Substitutions in a minibinder against a Weeksellaceae thioredoxin

The target is a thioredoxin from Weeksellaceae: MDLLEKIQSDKFYLIDFYAAWCAPCKMQVEILDDLQTKLPNHVEIIKIDVDLDKLNTIQFDAMYQVQGVPTLMLFHQGKLLWKHYGVKFGDDLLTIINQHVNN

The starting minibinder is: GKYPPRPSPELSIEDLKEDPDFPEWLKEYIQERIRSKKTKLGKDELRIFKRILARLERNEGSPDMKPYKEVVKELRKVIEESEAQ

The two are predicted to dock like this:
Amino acid sequence: MDLLEKIQSDKFYLIDFYAAWCAPCKMQVEILDDLQTKLPNHVEIIKIDVDLDKLNTIQFDAMYQVQGVPTLMLFHQGKLLWKHYGVKFGDDLLTIINQHVNN
Amino acid sequence: GKYPPRPSPELSIEDLKEDPDFPEWLKEYIQERIRSKKTKLGKDELRIFKRILARLERNEGSPDMKPYKEVVKELRKVIEESEAQ
């Protein structure tokens, strides 16, 4: 998947950069699975394994600084709206997403 | 279905044993919550941390769980304080 091309659309993309060896990343994936059921259809979650998808990871690290795992990035129309290195729990994350989607 | 997708996203006891950095990550996270005075845990946060606590307590005697000994006490306290609110 060409992630840089995908994020250019009118949808909002919440991207989770993770690694299989990372325990906090597994917490984040569980949070995102739960959150997905609460998000509108124009918000899409994308999960990127930094060890398996090296091309997208290198590209996004160069452009936006992935910083480590887990890292979350919110995009709309190719623009980085919000970035967070570390775990972000669902109530806070839903609030952040809704603020950007509604503005 | 014929090839149902899964893995389970839940942290396992093996994940807790195999990630040597997670005890310190968890300790620092709890301390930052206390420092920032955000002591009410969110619903998913509380659910996940209660599961982690239960797994740690059930395996407390294991040598592999020694790195969690101090953080278990802090985690239990934060969960109890959050539920009392």
């Amino acid at each position: 998947m060409d992630l840089l091309e995908k994020i250019q659309s009118d949808k909002f993309y919440l991207i989770d950069f993770y690694a299989a060896w990372c325990a906090p990343c597994k917490m984040q994936v569980e949070i995102l699975d739960d959150l997905q059921t609460k998000l509108p259809n124009h918000v899409e979650i994308i999960k990127i394994d930094v060890d398996l998808d090296k091309l997208n990871t290198i590209q996004f690290d160069a452009m936006y600084q992935v910083q480590g795992v887990p890292t979350l990035m919110l995009f709309h129309q190719g623009k980085l709206l919000w970035k967070h290195y570390g775990v972000k729990f669902g109530d806070d994350l839903l609030t952040i997403i809704n603020q950007h989607v509604n503005n | 279905g014929k090839y149902p997708p899964r893995p389970s996203p839940e942290l396992s006891i093996e994940d807790l044993k195999e990630d040597p950095d997670f005890p310190e990550w968890l300790k620092e996270y709890i301390q930052e919550r206390i420092r920032s005075k955000k002591t009410k845990l969110g619903k998913d946060e509380l659910r996940i941390f209660k599961r982690i606590l239960a797994r740690l307590e059930r395996n407390e005697g294991s040598p592999d769980m020694k790195p969690y000994k101090e953080v278990v006490k802090e985690l239990r306290k934060v969960i109890e304080e959050s539920e009392a609110q």

Every structure and binding outcome here comes from computation, not from experiment.

The first candidate makes two substitutions in the starting binder, F22->S and D44->E. F22, in helix 2, rests against the target's A23, P24 and M27, while D44, in helix 3, touches the target's F89 and hydrogen-bonds to the backbone of G90. Predicted binding drops sharply, and no reliable bound structure emerges. Serine gives up a hydrophobic ring and glutamate may overshoot the hydrogen bond, so either could be responsible. The starting design remains the template, the best design so far.

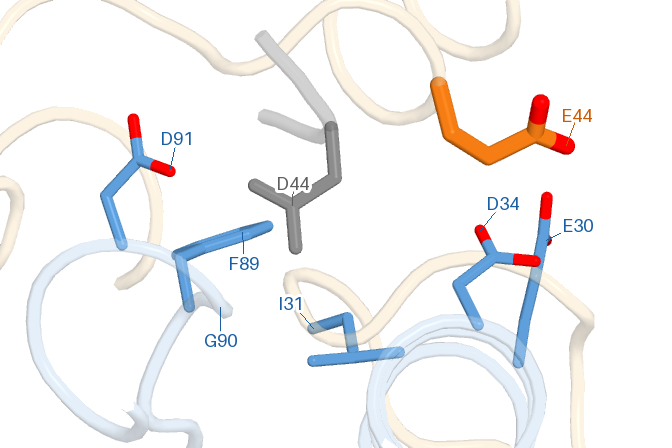
D44->E laid onto the template's pose, with the old side chain in gray, the new one in orange and the target's E30, I31, D34, F89, G90 and D91 in blue. Here and below, any dashes link polar atoms that lie close in one sampled model; the text goes by what most predictions agree on, which may be fewer bonds.

Next comes K38->E, at a binder loop position with no lasting target contact. The modelled bond with the target is weaker than in the template, and the binder's placement becomes uncertain. Contacts do not explain this, though the charge reversal might be unwelcome near an acidic target surface.

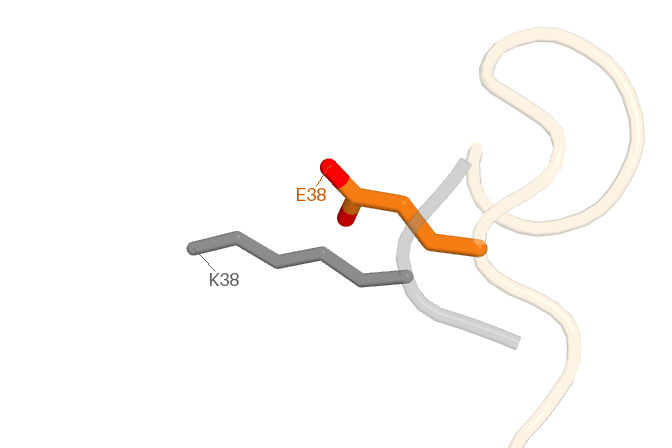
K38->E, with no target residue near enough to draw.

W25->Y changes a helix 2 tryptophan that lies against the target's P24, M27 and V87. Predicted recognition of the target is far poorer, with no dependable docking. Tyrosine has a smaller ring and a polar hydroxyl, so it probably covers this nonpolar patch less well.

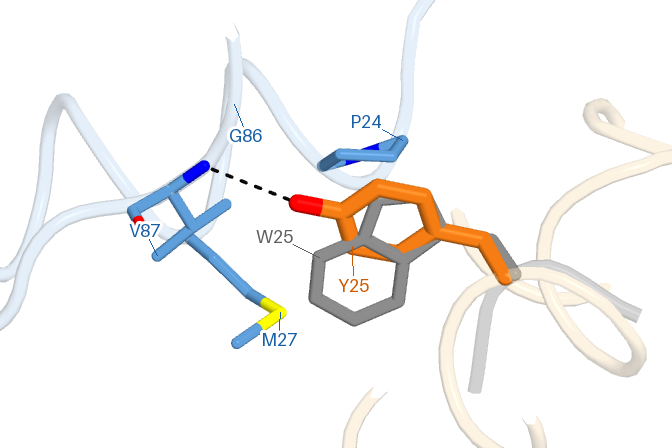
W25->Y beside the target's P24, M27, G86 and V87.

Another candidate pairs Y29->R with D44->S. Both original residues touch the target's F89, Y29 from helix 2, and D44 also bonds to the G90 backbone. The takeaway is that computed binding deteriorates, so neither is kept. The complex is too uncertain to read contacts from, and the lost aromatic ring and the lost carboxylate are both plausible causes.

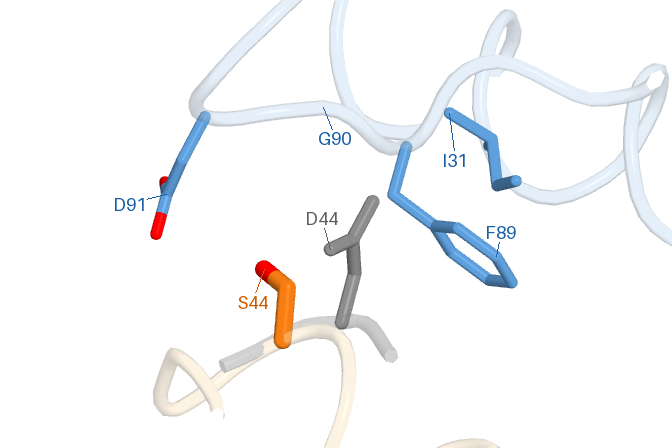
D44->S laid onto the template's pose, near the target's I31, F89, G90 and D91.

E18->A replaces a glutamate in the binder's helix 1 that has no regular contact with the target. Binding rises, per the model, and this candidate becomes the template. The alanine makes no regular contact either, so any benefit is presumably indirect, perhaps from a steadier helix or one less negative charge.

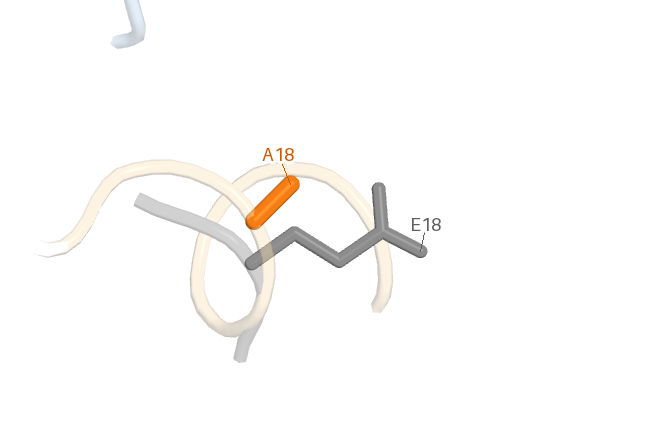
E18->A, with no target residue within drawing range.

D44->S now appears alone, replacing the aspartate that meets the target's F89 and G90. The predicted bond is weaker than in the template, which stays. Serine only grazes the target's D34, G90 and D91, and elsewhere the binder's E10 no longer sits near the target's E30. The shorter side chain probably cannot supply the hydrogen bond and packing that anchor this part of helix 3.

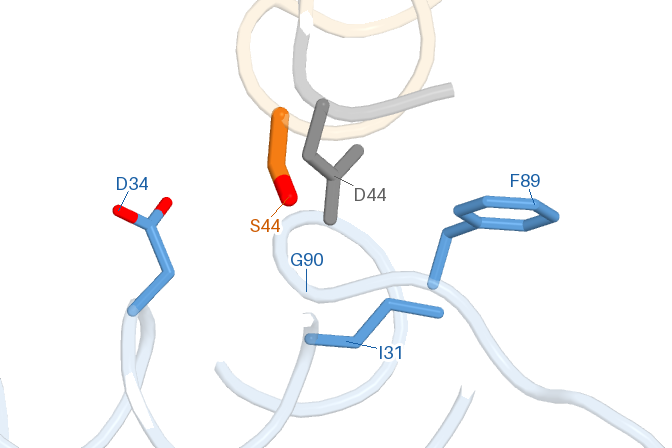
D44->S near the target's I31, D34, F89 and G90.

W25->Y returns alongside R51->Y. W25 covers the target's P24, M27 and V87, and R51, in helix 3, forms a salt bridge with the target's E30. Modelled recognition is much poorer, and the binder finds no convincing position. W25->Y was already very costly alone, so this says little about R51, although tyrosine cannot form a salt bridge.

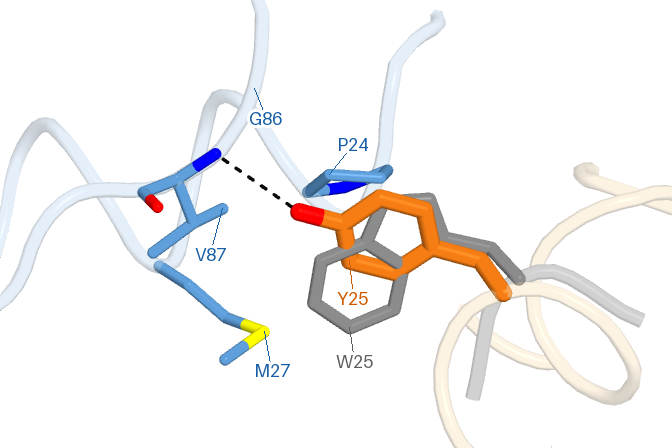
W25->Y with the target's P24, M27, G86 and V87.

W25->F is combined with K27->R, both in helix 2. The tryptophan sits on the target's P24, M27 and V87, while the lysine has no stable contact. The upshot is that predicted binding deteriorates, and the template is unchanged. Phenylalanine reaches the same three residues, and arginine still makes no stable contact. The smaller ring may bury less surface, but K27->R could share the blame.

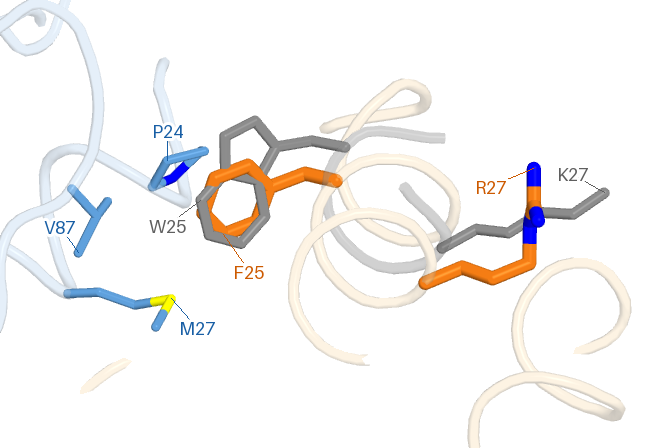
W25->F and K27->R, with the target's P24, M27 and V87.

I48->N alters a helix 3 residue that nestles against the target's M27, E30 and I31. Binding falls steeply in the model, leaving no trustworthy complex. Asparagine is close to isoleucine in size, but its amide needs hydrogen-bond partners, which methionine and isoleucine side chains are unlikely to provide.

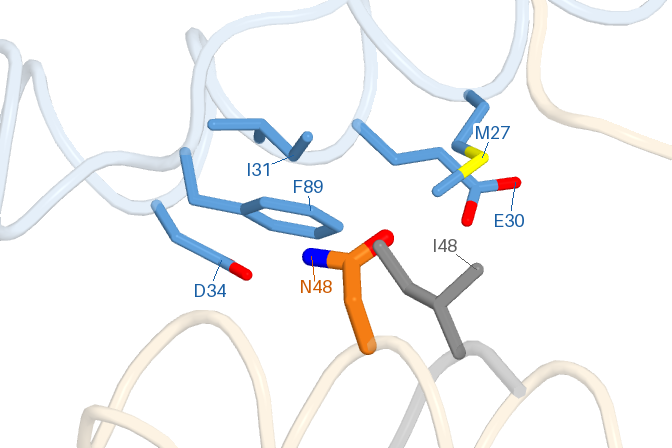
I48->N among the target's M27, E30, I31, D34 and F89.

E10->Y and K37->G both fall in binder loops. E10 sits close to the like charge of the target's E30, and K37 has no persistent contact. The computed bond is stronger than in the template, and both substitutions carry forward. Y10 lies against the target's V29, E30 and D33 and hydrogen-bonds to D33, while G37 stays out of contact. Trading repulsion for packing and a hydrogen bond is the likely reason, though the glycine may contribute.

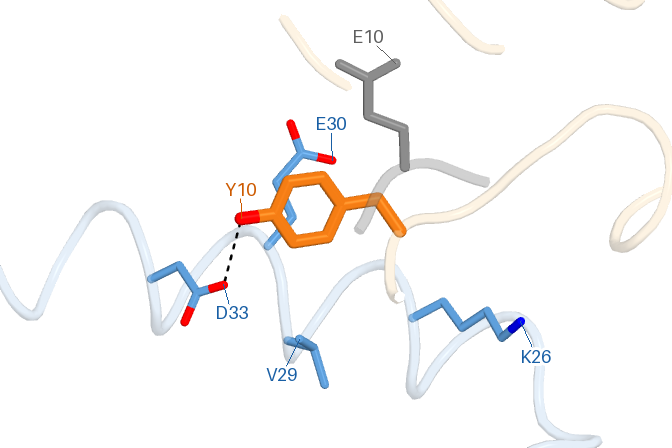
E10->Y beside the target's K26, V29, E30 and D33.

R6->S and S12->G change two loop residues near the binder's N-terminus, neither in sustained contact with the target. Predicted recognition is better, making this the new template. The new residues make no sustained contact either, but the binder's S8 gains a backbone hydrogen bond to the target's K26. One or both substitutions may let the loop settle closer.

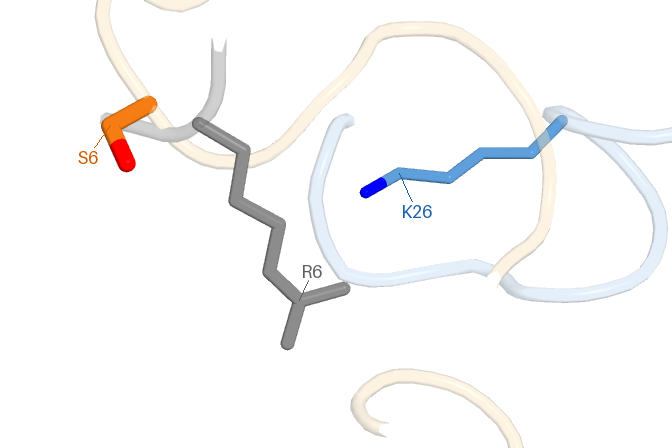
R6->S with the target's K26.

V78->I enlarges a helix 4 residue that does not regularly touch the target. In short, modelled binding holds about steady, and the template keeps its valine. Isoleucine also stays off the interface. The binder's D44 loses contact with the target's F89, and the binder's F49 with the target's M27, at no evident cost.

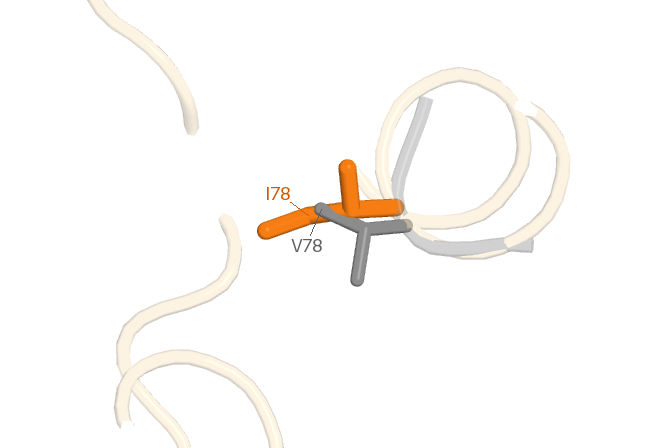
V78->I, with no target residue close enough to show.

G42->S adds a side chain to a binder loop residue that just brushes the target's D91. Binding drops heavily, per the model, and the docking becomes unreliable. So faint a contact hardly explains the loss. Glycine may allow a backbone turn before helix 3 that serine resists, or there may be no room for a side chain.

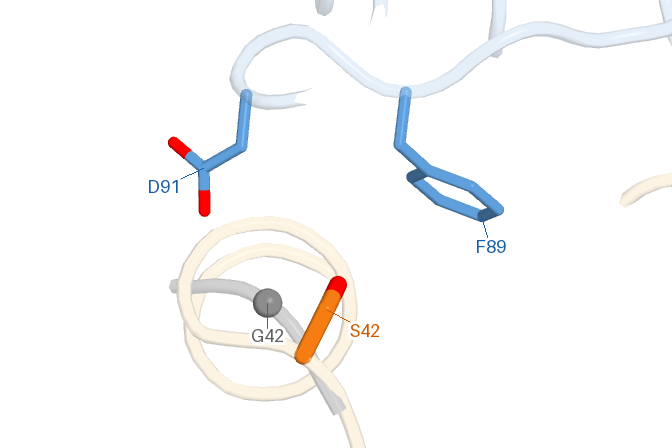
G42->S near the target's F89 and D91.

R51->H replaces the binder arginine that pairs with the target's E30. The predicted bond is far weaker than in the template, with no clear binding arrangement. Histidine is shorter and mostly uncharged at neutral pH, so it probably cannot maintain the salt bridge.

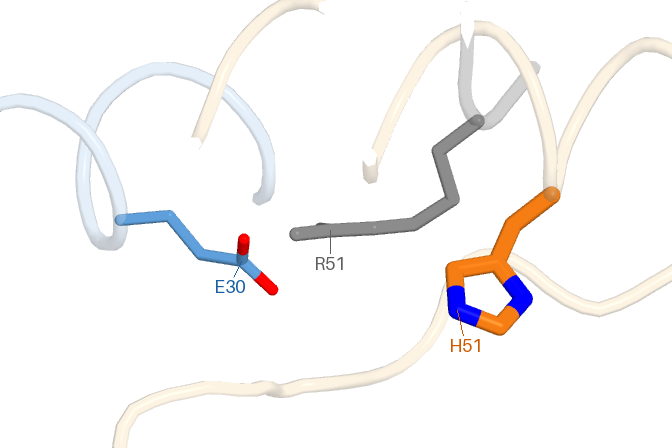
R51->H with the target's E30.

P7->K comes together with W25->F. P7 is a loop residue without a lasting contact, and W25 presses on the target's P24, M27 and V87. Computed recognition is poorer, so both are set aside. F25 keeps those three partners and K7 gains none, while the binder's L11 loses touch with the target's M27. Two setbacks with phenylalanine suggest that ring size matters, although it is never tested alone and losing the proline could loosen the loop.

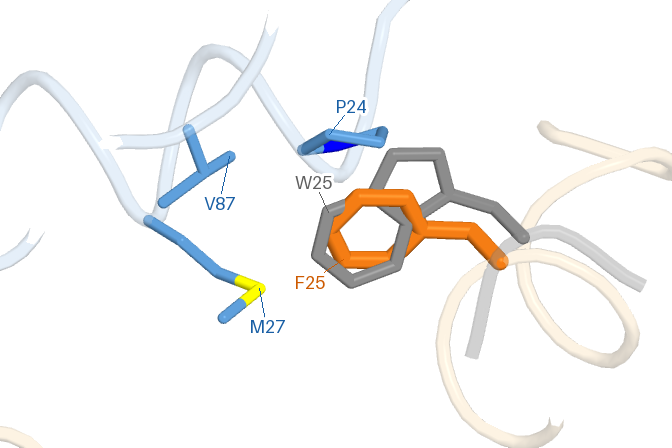
W25->F against the target's P24, M27 and V87.

D44->E and I48->A both change helix 3. D44 meets the target's F89 and G90, and I48 now contacts the target's M27 and I31. The takeaway is that predicted binding deteriorates badly, and no credible complex forms. Alanine probably leaves a hydrophobic gap and glutamate may misplace the carboxylate, but their effects cannot be separated.

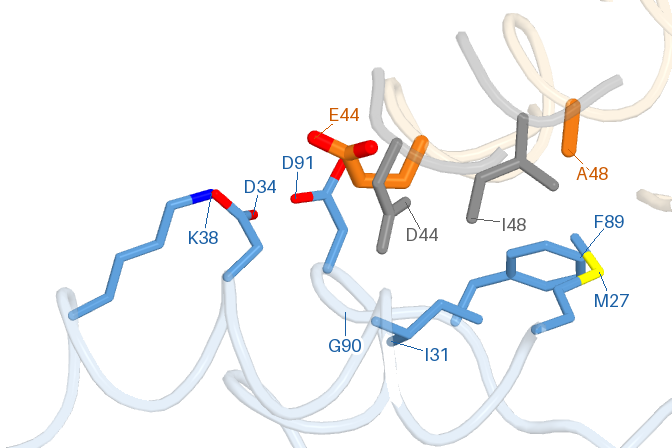
D44->E and I48->A, with the target's M27, I31, D34, K38, F89, G90 and D91.

Y10->K and L11->Y change neighbors in the binder's N-terminal loop. Y10 lies on the target's V29, E30 and D33, hydrogen-bonding to D33, and L11 tucks against the target's A23, K26 and M27. Modelled binding drops sharply, without a well-defined placement, and the template stands. Lysine might suit the nearby acids but gives up the ring's packing, and tyrosine may be too bulky for the leucine's spot. Either could account for the loss.

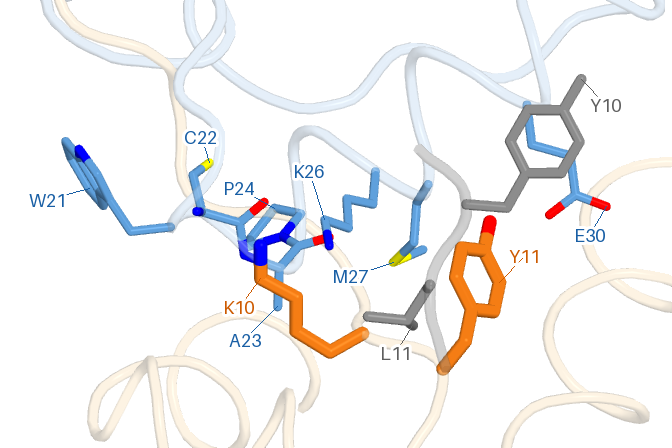
Y10->K and L11->Y laid onto the template's pose, near the target's W21, C22, A23, P24, K26, M27 and E30.

The best design overall carries R6->S, E10->Y, S12->G, E18->A and K37->G. It is predicted to bind far better than the start, with a confidently modelled interface.

Its sequence is: GKYPPSPSPYLGIEDLKADPDFPEWLKEYIQERIRSGKTKLGKDELRIFKRILARLERNEGSPDMKPYKEVVKELRKVIEESEAQ

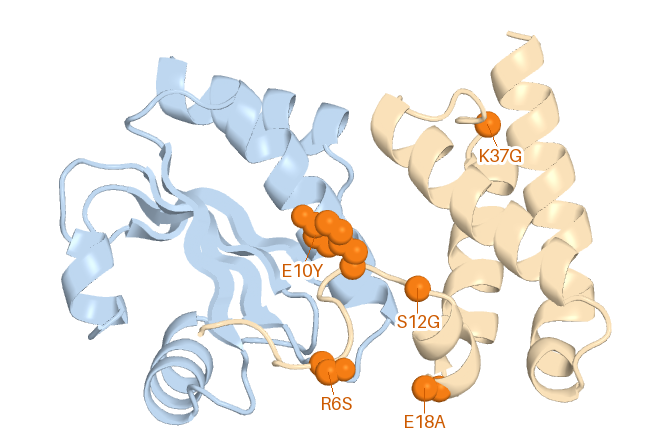
The whole final complex, with the target in pale blue, the binder in pale orange and side chains that differ from the start as orange spheres.

Against this thioredoxin, the predictions favor a close hydrophobic fit over the target's A23, P24, M27, I31, V87 and F89. The binder supplies it with L11, F22, W25, Y29, I48 and F49. The clearest preferences are for tryptophan's broad ring at 25 and a nonpolar side chain at 48. L11, F22 and Y29 were changed only in pairs, and F49 not at all, so the case for keeping them rests largely on their contacts.

Around that patch, the predictions favor well-matched polar groups. The target's E30 and D34 suit long, positive side chains, here the binder's R47 and R51, and a tyrosine at binder position 10 appears to fit beside E30 and D33 better than an acid. Aspartate at 44 reaches the target's G90 backbone, next to where the binder's E45 touches F89. The target's K26 pairs with the binder's D15 and makes a backbone hydrogen bond with S8, while the binder's D19 bonds to the backbone of the target's A23.

The predictions argue against smaller or more polar residues in the hydrophobic center, histidine at binder position 51, serine at 44 or in place of G42, and glutamate at 38. They favor keeping the central contacts intact and making changes at the edges and away from the interface, where all the retained substitutions lie.